Client: Which surface does this 77-residue minibinder cover on its target, an Hsp20/alpha crystallin family protein from the Asgard group?

Target sequence: MSKDVKRRKYWINPHVHCGCDCGKDVKEDHDEGCADKEDAYRLIYELPGVKKENISIKVVKNGVRMNAVRDAFVEYVNEYPFLMDADTKGTTASYEEGLLIVNVPIIGDDPFKKIDSIKIN

Starting binder: VTESDERFMEIMEFQRDLSRALRDIIKARGKSLSRYQYYMQHILQEFGHELQGMNSDEDRERAAARALARLEAALRQ

Here is the predicted structure of the unmutated complex.
Amino acid sequence: MSKDVKRRKYWINPHVHCGCDCGKDVKEDHDEGCADKEDAYRLIYELPGVKKENISIKVVKNGVRMNAVRDAFVEYVNEYPFLMDADTKGTTASYEEGLLIVNVPIIGDDPFKKIDSIKIN
Amino acid sequence: VTESDERFMEIMEFQRDLSRALRDIIKARGKSLSRYQYYMQHILQEFGHELQGMNSDEDRERAAARALARLEAALRQ
């Protein structure tokens, strides 16, 4: 009970890039063509003061959950939805100097991607 | 699968459903999705934050209705 001071959860938003290289907001109307080009989400979280071992990333087909405990008083949290299903097995993350970068590949309806790609590292 | 994992997946489904509804409204009004892209993202991020304190489908649906209303109000301007 003496340690019942609740850790504060701070909602933070990542910087998100969806892999469309058109680079223009006005081109949302290229949906069908651009949808074939959306190969991955890149989420970039700024997590000052957080040790790598205190970061949790969980990816499911429709979203990602990030929890990062900074200390006894502060935890950063975020959940981000994916419009298309994610390749959870192909997801990678790196953390350096307070910057967490999560790359989440997207599963399209491309049968050749499902057939050709077995990730061996 | 934990209760936390189940809650996470439920919340993500609500957010995905809202995202589709927002896009449908914009399209139904004949507006460009790219013109409203950042506003939709803002609505979705605030919605995700609001859901963190909600444990019932009723509360989540009310929050979704508020988010939809925000978009409709913006489209009238």
């Amino acid at each position: 009970m003496s340690k019942d001071v609740k850790r504060r959860k701070y909602w933070i938003n990542p910087h998100v890039h969806c892999g469309c290289d058109c680079g223009k907001d006005v081109k949302e109307d290229h949906d069908e063509g651009c949808a074939d080009k959306e190969d991955a989400y890149r989420l970039i979280y700024e997590l000052p003061g957080v040790k790598k071992e205190n970061i949790s990333i969980k990816v499911v087909k429709n979203g990602v959950r990030m929890n990062a405990v900074r200390d006894a008083f502060v935890e950063y949290v975020n959940e981000y939805p994916f419009l298309m299903d994610a390749d959870t097995k192909g997801t990678t993350a790196s953390y350096e100097e307070g910057l967490l970068i999560v790359n989440v590949p997207i599963i399209g309806d491309d049968p050749f991607k499902k057939i050709d790609s077995i990730k061996i590292n | 699968v934990t209760e936390s994992d189940e809650r996470f997946m439920e919340i993500m489904e609500f957010q995905r459903d809202l995202s589709r509804a927002l896009r449908d409204i914009i399209k139904a009004r004949g507006k460009s999705l790219s013109r409203y892209q950042y506003y939709m993202q803002h609505i979705l991020q605030e919605f995700g934050h609001e859901l963190q304190g909600m444990n019932s489908d009723e509360d989540r649906e009310r929050a979704a209705a508020r988010a939809l209303a925000r978009l409709e109000a913006a489209l009238r301007q």

Consultant: Its first helix lies across strands and loops around target Val60, Arg65 and Pro81, while its second reaches target Trp11. All structures and binding effects here are computed predictions, not laboratory measurements. Each variant mutates the parent sequence, meaning the best binder so far.

Client: Would you expect tyrosine 38 to methionine, glutamine 41 to tyrosine and glycine 48 to alanine to destabilise the complex?

Consultant: Yes, it is likely much less stable, with no reliable pose. The original residues, on the second helix, at most graze the target, so their contacts do not explain the loss.

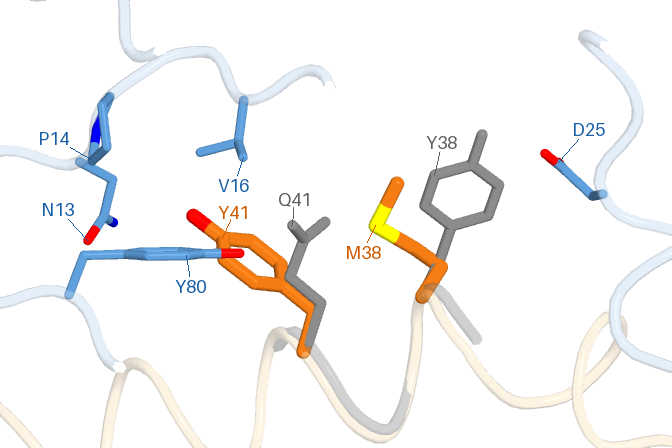
Glutamine 41 to tyrosine and tyrosine 38 to methionine, overlaid on the parent pose, with old side chains gray, new ones orange and target residues, including Val16 and Tyr80, blue. Each close-up shows one of several predicted models, with close polar atoms joined by dashes; the text goes by what most predictions agree on, which may be fewer bonds.

Client: Does phenylalanine 8 to methionine weaken the interaction?

Consultant: Yes, the predicted interaction is far weaker and the binder's placement uncertain. Phe8, on the first helix, rests against target Val60, Val64, Arg65 and Glu79. A flexible chain probably cannot replace that broad ring.

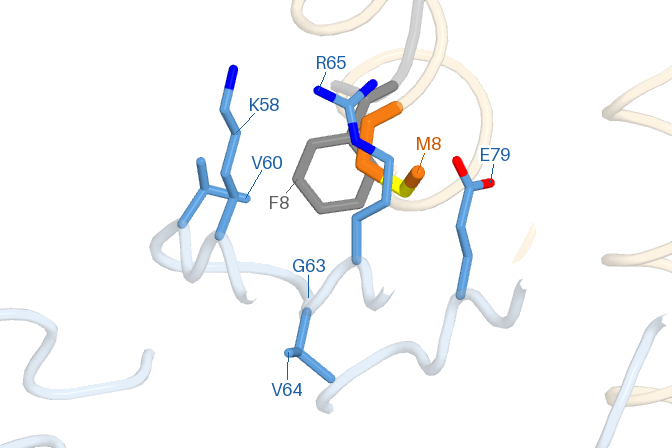
Phenylalanine 8 to methionine, overlaid near target Val60, Val64 and Arg65.

Client: Does leucine 33 to methionine leave binding intact?

Consultant: No, it impairs modelled binding and leaves no dependable pose. Leu33, on the second helix, only brushes target Asp29 and Asp31, so the cause is unclear.

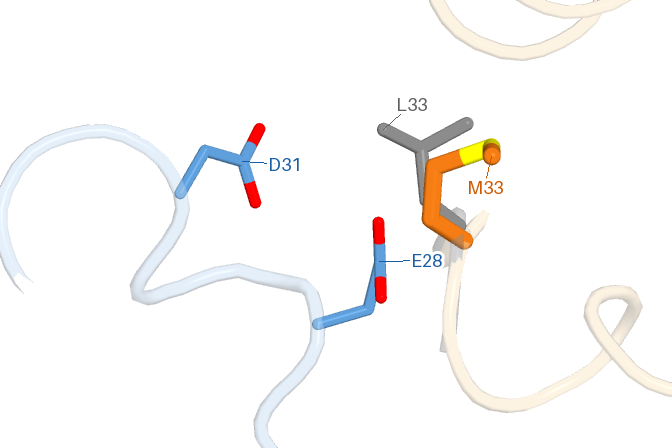
Leucine 33 to methionine, overlaid near target Glu28 and Asp31.

Client: Compared with the parent sequence, does arginine 16 to valine improve binding?

Consultant: No, predicted binding declines sharply, without a settled pose. The first helix's Arg16 touches target Asn62, hydrogen-bonds to the Lys61 backbone and forms a salt bridge with Asp85. Valine presumably lacks the reach and charge for this.

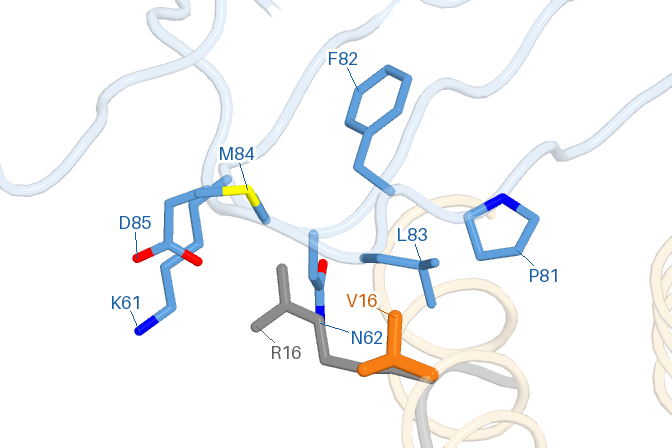
Arginine 16 to valine, overlaid near target Lys61, Asn62 and Asp85.

Client: What consequence do methionine 9 to leucine, serine 32 to glycine and leucine 33 to phenylalanine have?

Consultant: Computed binding becomes weaker, and the pose uncertain. Binder Met9 lies against target Val60, whereas loop residue Ser32 and neighbouring Leu33 make little or no contact. Altered packing or a looser loop could be responsible.

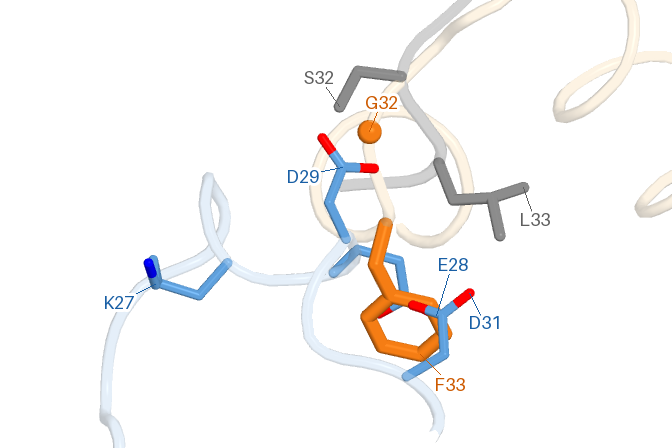
Leucine 33 to phenylalanine and serine 32 to glycine, overlaid near target Asp29 and Asp31.

Client: Are serine 19 to isoleucine, leucine 33 to arginine and histidine 49 to glutamate expected to increase affinity?

Consultant: No, little change is expected. In a shifted pose, binder Ile19 packs against target Pro81 and Leu83, where serine only skims Leu83. Binder Arg33 makes marginal contact, and Glu49 meets target Trp11 as histidine does. The parent sequence stays.

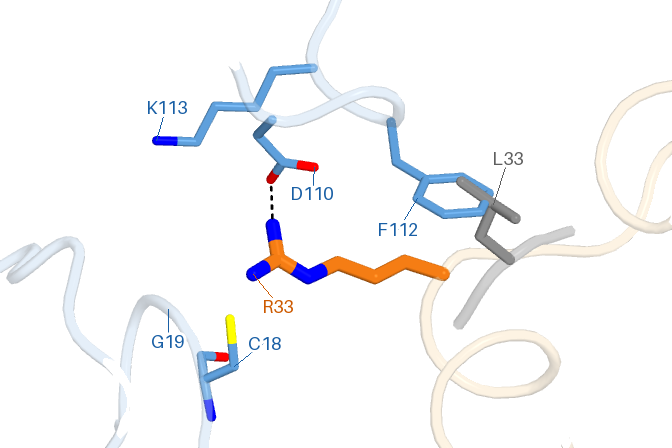
Leucine 33 to arginine in the new pose, near target Cys18 and Gly19.

Client: Would phenylalanine 8 to lysine, glutamate 13 to isoleucine and arginine 20 to histidine destabilise the complex?

Consultant: Yes, severe destabilisation is predicted, with no clear placement. The first helix gives up its Phe8 ring and Glu13's hydrogen bond to target Asn62, while binder Arg20 has no stable partner. Losing the ring is a plausible cause, though not isolated here.

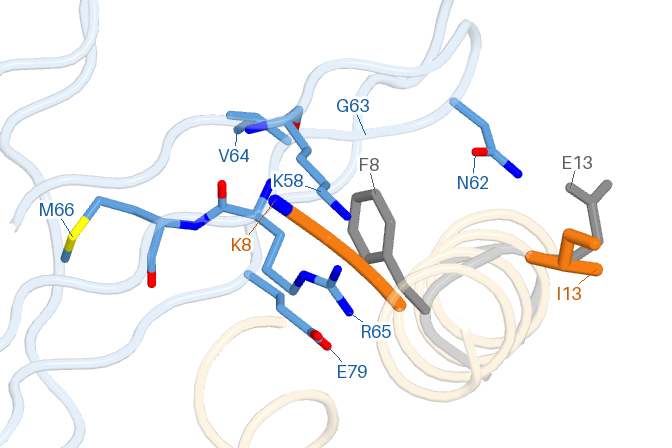
Phenylalanine 8 to lysine and glutamate 13 to isoleucine, overlaid near target Asn62 and Arg65.

Client: Does phenylalanine 8 to aspartate weaken the interaction?

Consultant: Yes, it greatly weakens the modelled interaction, and no convincing pose emerges. Aspartate would bring a charge beside target Val60 and Val64. Since methionine also fares badly, shape probably matters alongside hydrophobicity.

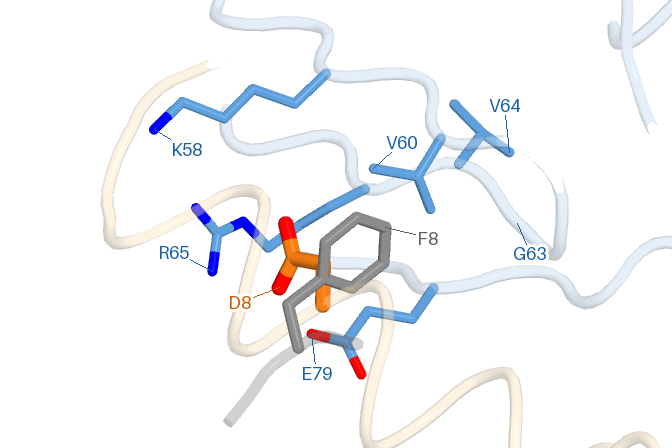
Phenylalanine 8 to aspartate, overlaid near target Val60, Val64 and Glu79.

Client: Does glycine 48 to tyrosine leave binding intact?

Consultant: Yes, and predicted binding improves, making this the parent sequence. Glycine scarcely reaches target Trp11, whereas tyrosine extends from the second helix onto target Pro81 and Glu79, hydrogen-bonding to the latter. Its ring and hydroxyl seem to suit this mixed surface. The pose shifts, bringing binder Arg23 onto target Leu83 and Met84, while binder Gln52 leaves target Trp11.

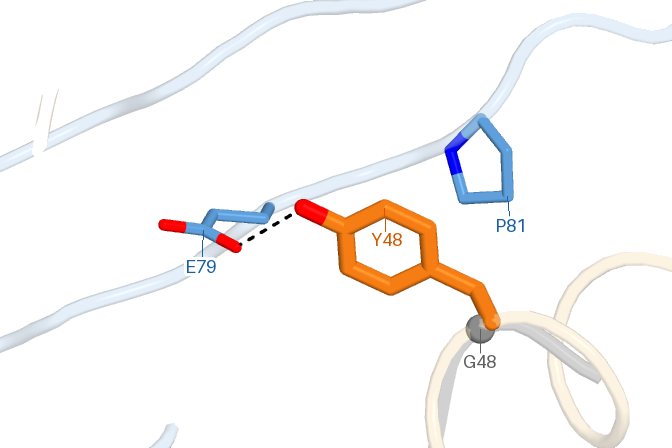
Glycine 48 to tyrosine in the new pose, with target Glu79 and Pro81.

Client: Against that parent sequence, does leucine 44 to isoleucine improve binding?

Consultant: Yes, computed binding improves, and the mutation is kept. Both side chains reach from the second helix to target Pro81 and Leu83, so isoleucine's branching may simply fit better. Among other gains, binder Gln45 hydrogen-bonds to target Tyr80.

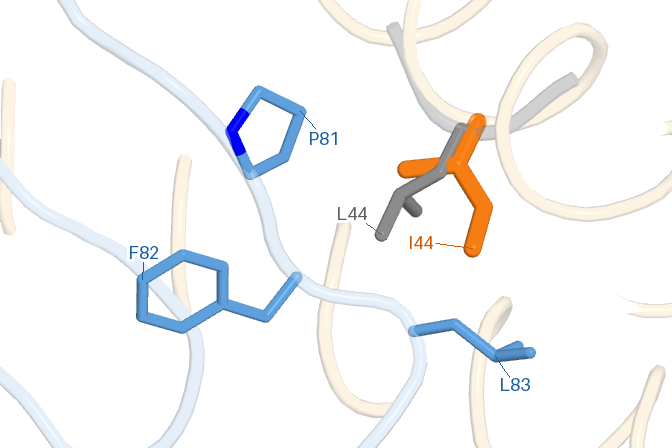
Leucine 44 to isoleucine, with target Pro81, Phe82 and Leu83.

Client: What does methionine 12 to glutamate do to binding?

Consultant: Predicted binding becomes far weaker, with no trustworthy pose. The first helix's Met12 nestles among target Val60, Asn62, Gly63 and Pro81, where burying a carboxylate is probably costly.

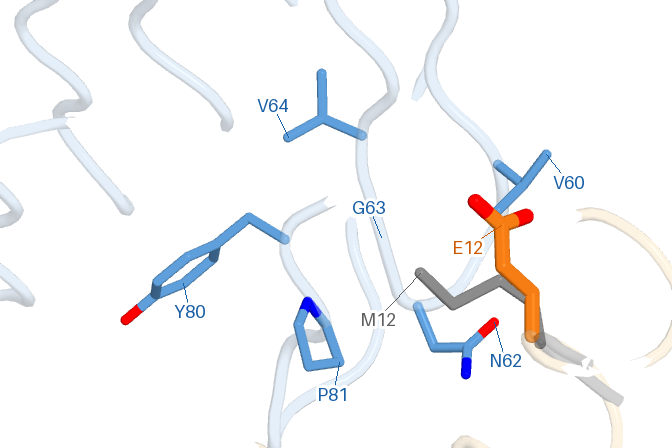
Methionine 12 to glutamate, overlaid near target Val60, Gly63 and Pro81.

Client: Is histidine 49 to arginine expected to increase affinity?

Consultant: No, essentially no change is expected. The pose moves, but neither residue at this second-helix position holds a lasting target contact. Histidine stays.

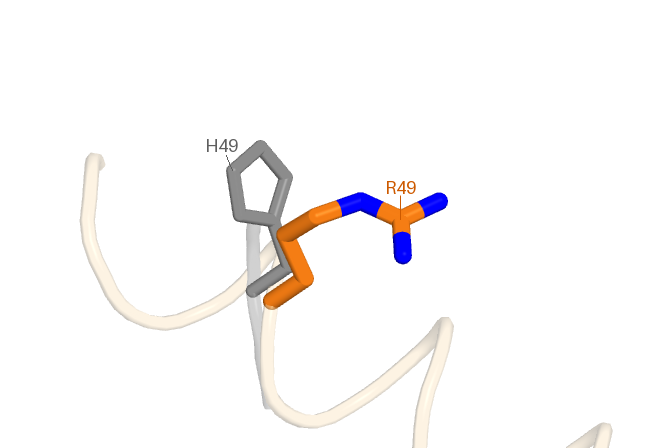
Histidine 49 to arginine, with no target residue close enough to draw.

Client: Would you expect aspartate 5 to glutamate, arginine 23 to leucine and tyrosine 48 to glutamate to destabilise the complex?

Consultant: Yes, it is likely strongly destabilised, and its pose is unresolved. Binder Asp5 pairs with target Lys58 and Arg65, and binder Arg23 hydrogen-bonds to target Leu83's backbone. Replacing binder Tyr48 removes a ring and could repel target Glu79. Any of these changes may contribute.

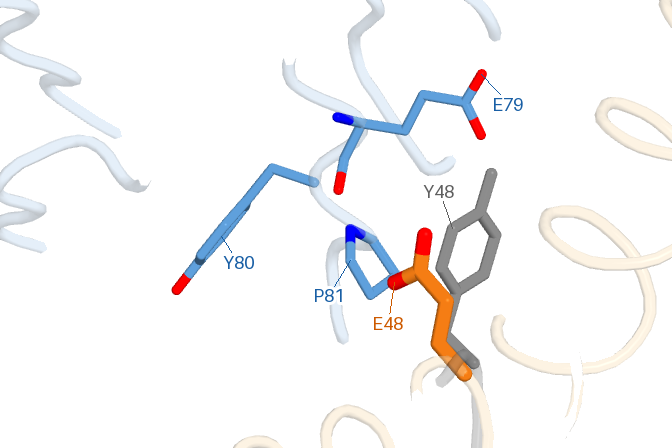
Tyrosine 48 to glutamate, overlaid near target Glu79, Tyr80 and Pro81.

Client: Does glutamine 45 to valine weaken the interaction?

Consultant: No, the modelled interaction is essentially unaffected. Valine preserves the second helix's packing against target Tyr80 and Pro81 without the hydrogen bond to Tyr80, suggesting that bond is dispensable. The parent sequence keeps glutamine.

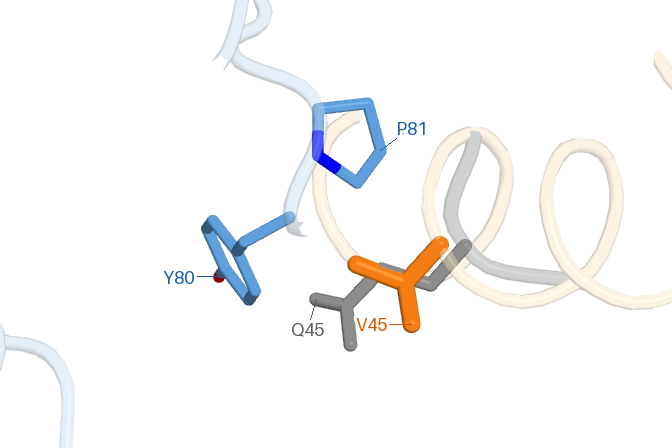
Glutamine 45 to valine, with target Tyr80 and Pro81.

Client: Do glutamine 15 to valine, serine 19 to lysine and glutamine 52 to arginine leave binding intact?

Consultant: Yes, and they improve predicted binding, so all three carry forward. On the first helix, Val15 retains contact with target Pro81. Binder Lys19 keeps serine's contacts with target Phe82 and Leu83, adding a hydrogen bond to Asn62 and a salt bridge to Asp85, which binder Arg16 relinquishes. On the second helix, Arg52 lies against target Trp11 and pairs with Glu79, which glutamine hardly touches. Charge matching may help, but no single mutation can take credit.

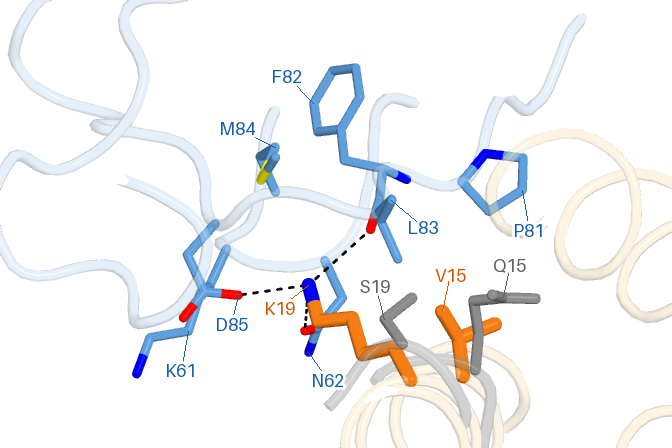
Serine 19 to lysine and glutamine 15 to valine, with target Asn62, Pro81 and Asp85.

Client: Compared with this parent sequence, do tyrosine 38 to alanine, methionine 40 to glutamine and isoleucine 44 to leucine improve binding?

Consultant: No, computed binding declines. The pose shifts, the second helix loses Tyr38's faint contact with target Cys18, and binder Gln40 only grazes target Leu83, which methionine packs against. Binder Leu44 adds contact with target Phe82 but reverses an earlier favourable mutation. Poorer packing around target Leu83 is one possible explanation.

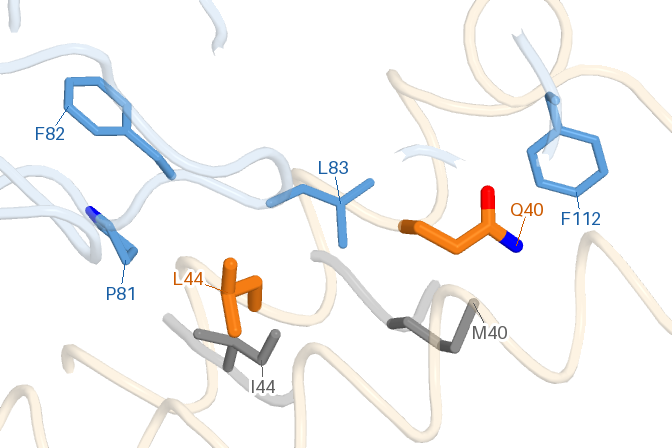
Isoleucine 44 to leucine and methionine 40 to glutamine, with target Pro81, Phe82 and Leu83.

Client: Which design is best overall?

Consultant: The one combining Val15, Lys19, Ile44, Tyr48 and Arg52. It is predicted to bind far better than the starting binder, with a confidently modelled interface.

Final binder: VTESDERFMEIMEFVRDLKRALRDIIKARGKSLSRYQYYMQHIIQEFYHELRGMNSDEDRERAAARALARLEAALRQ

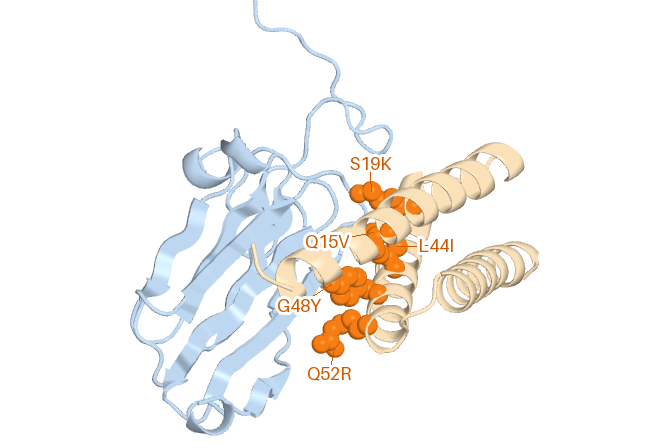
The final complex, with the target pale blue, the binder pale orange and side chains differing from the start as orange spheres.

Client: What does this target want from a binder?

Consultant: The predictions favour a nonpolar centre: binder Phe8 against target Val60 and Val64, binder Met12 beside target Pro81, and binder Ile44 over target Pro81 and Leu83. Binder Tyr48 adds a ring that also hydrogen-bonds to target Glu79. Around this, the favoured design places complementary charges, pairing binder Asp5 with target Lys58 and Arg65, binder Lys19 with target Asp85, and binder Arg52 with target Glu79, although none is tested alone.

Binder positions 45 and 49 appear tolerant of the substitutions tried. The predictions argue against replacing the binder's Phe8 ring, putting an acid at position 12, or shortening Arg16 to valine, at least while it supplies the salt bridge to target Asp85.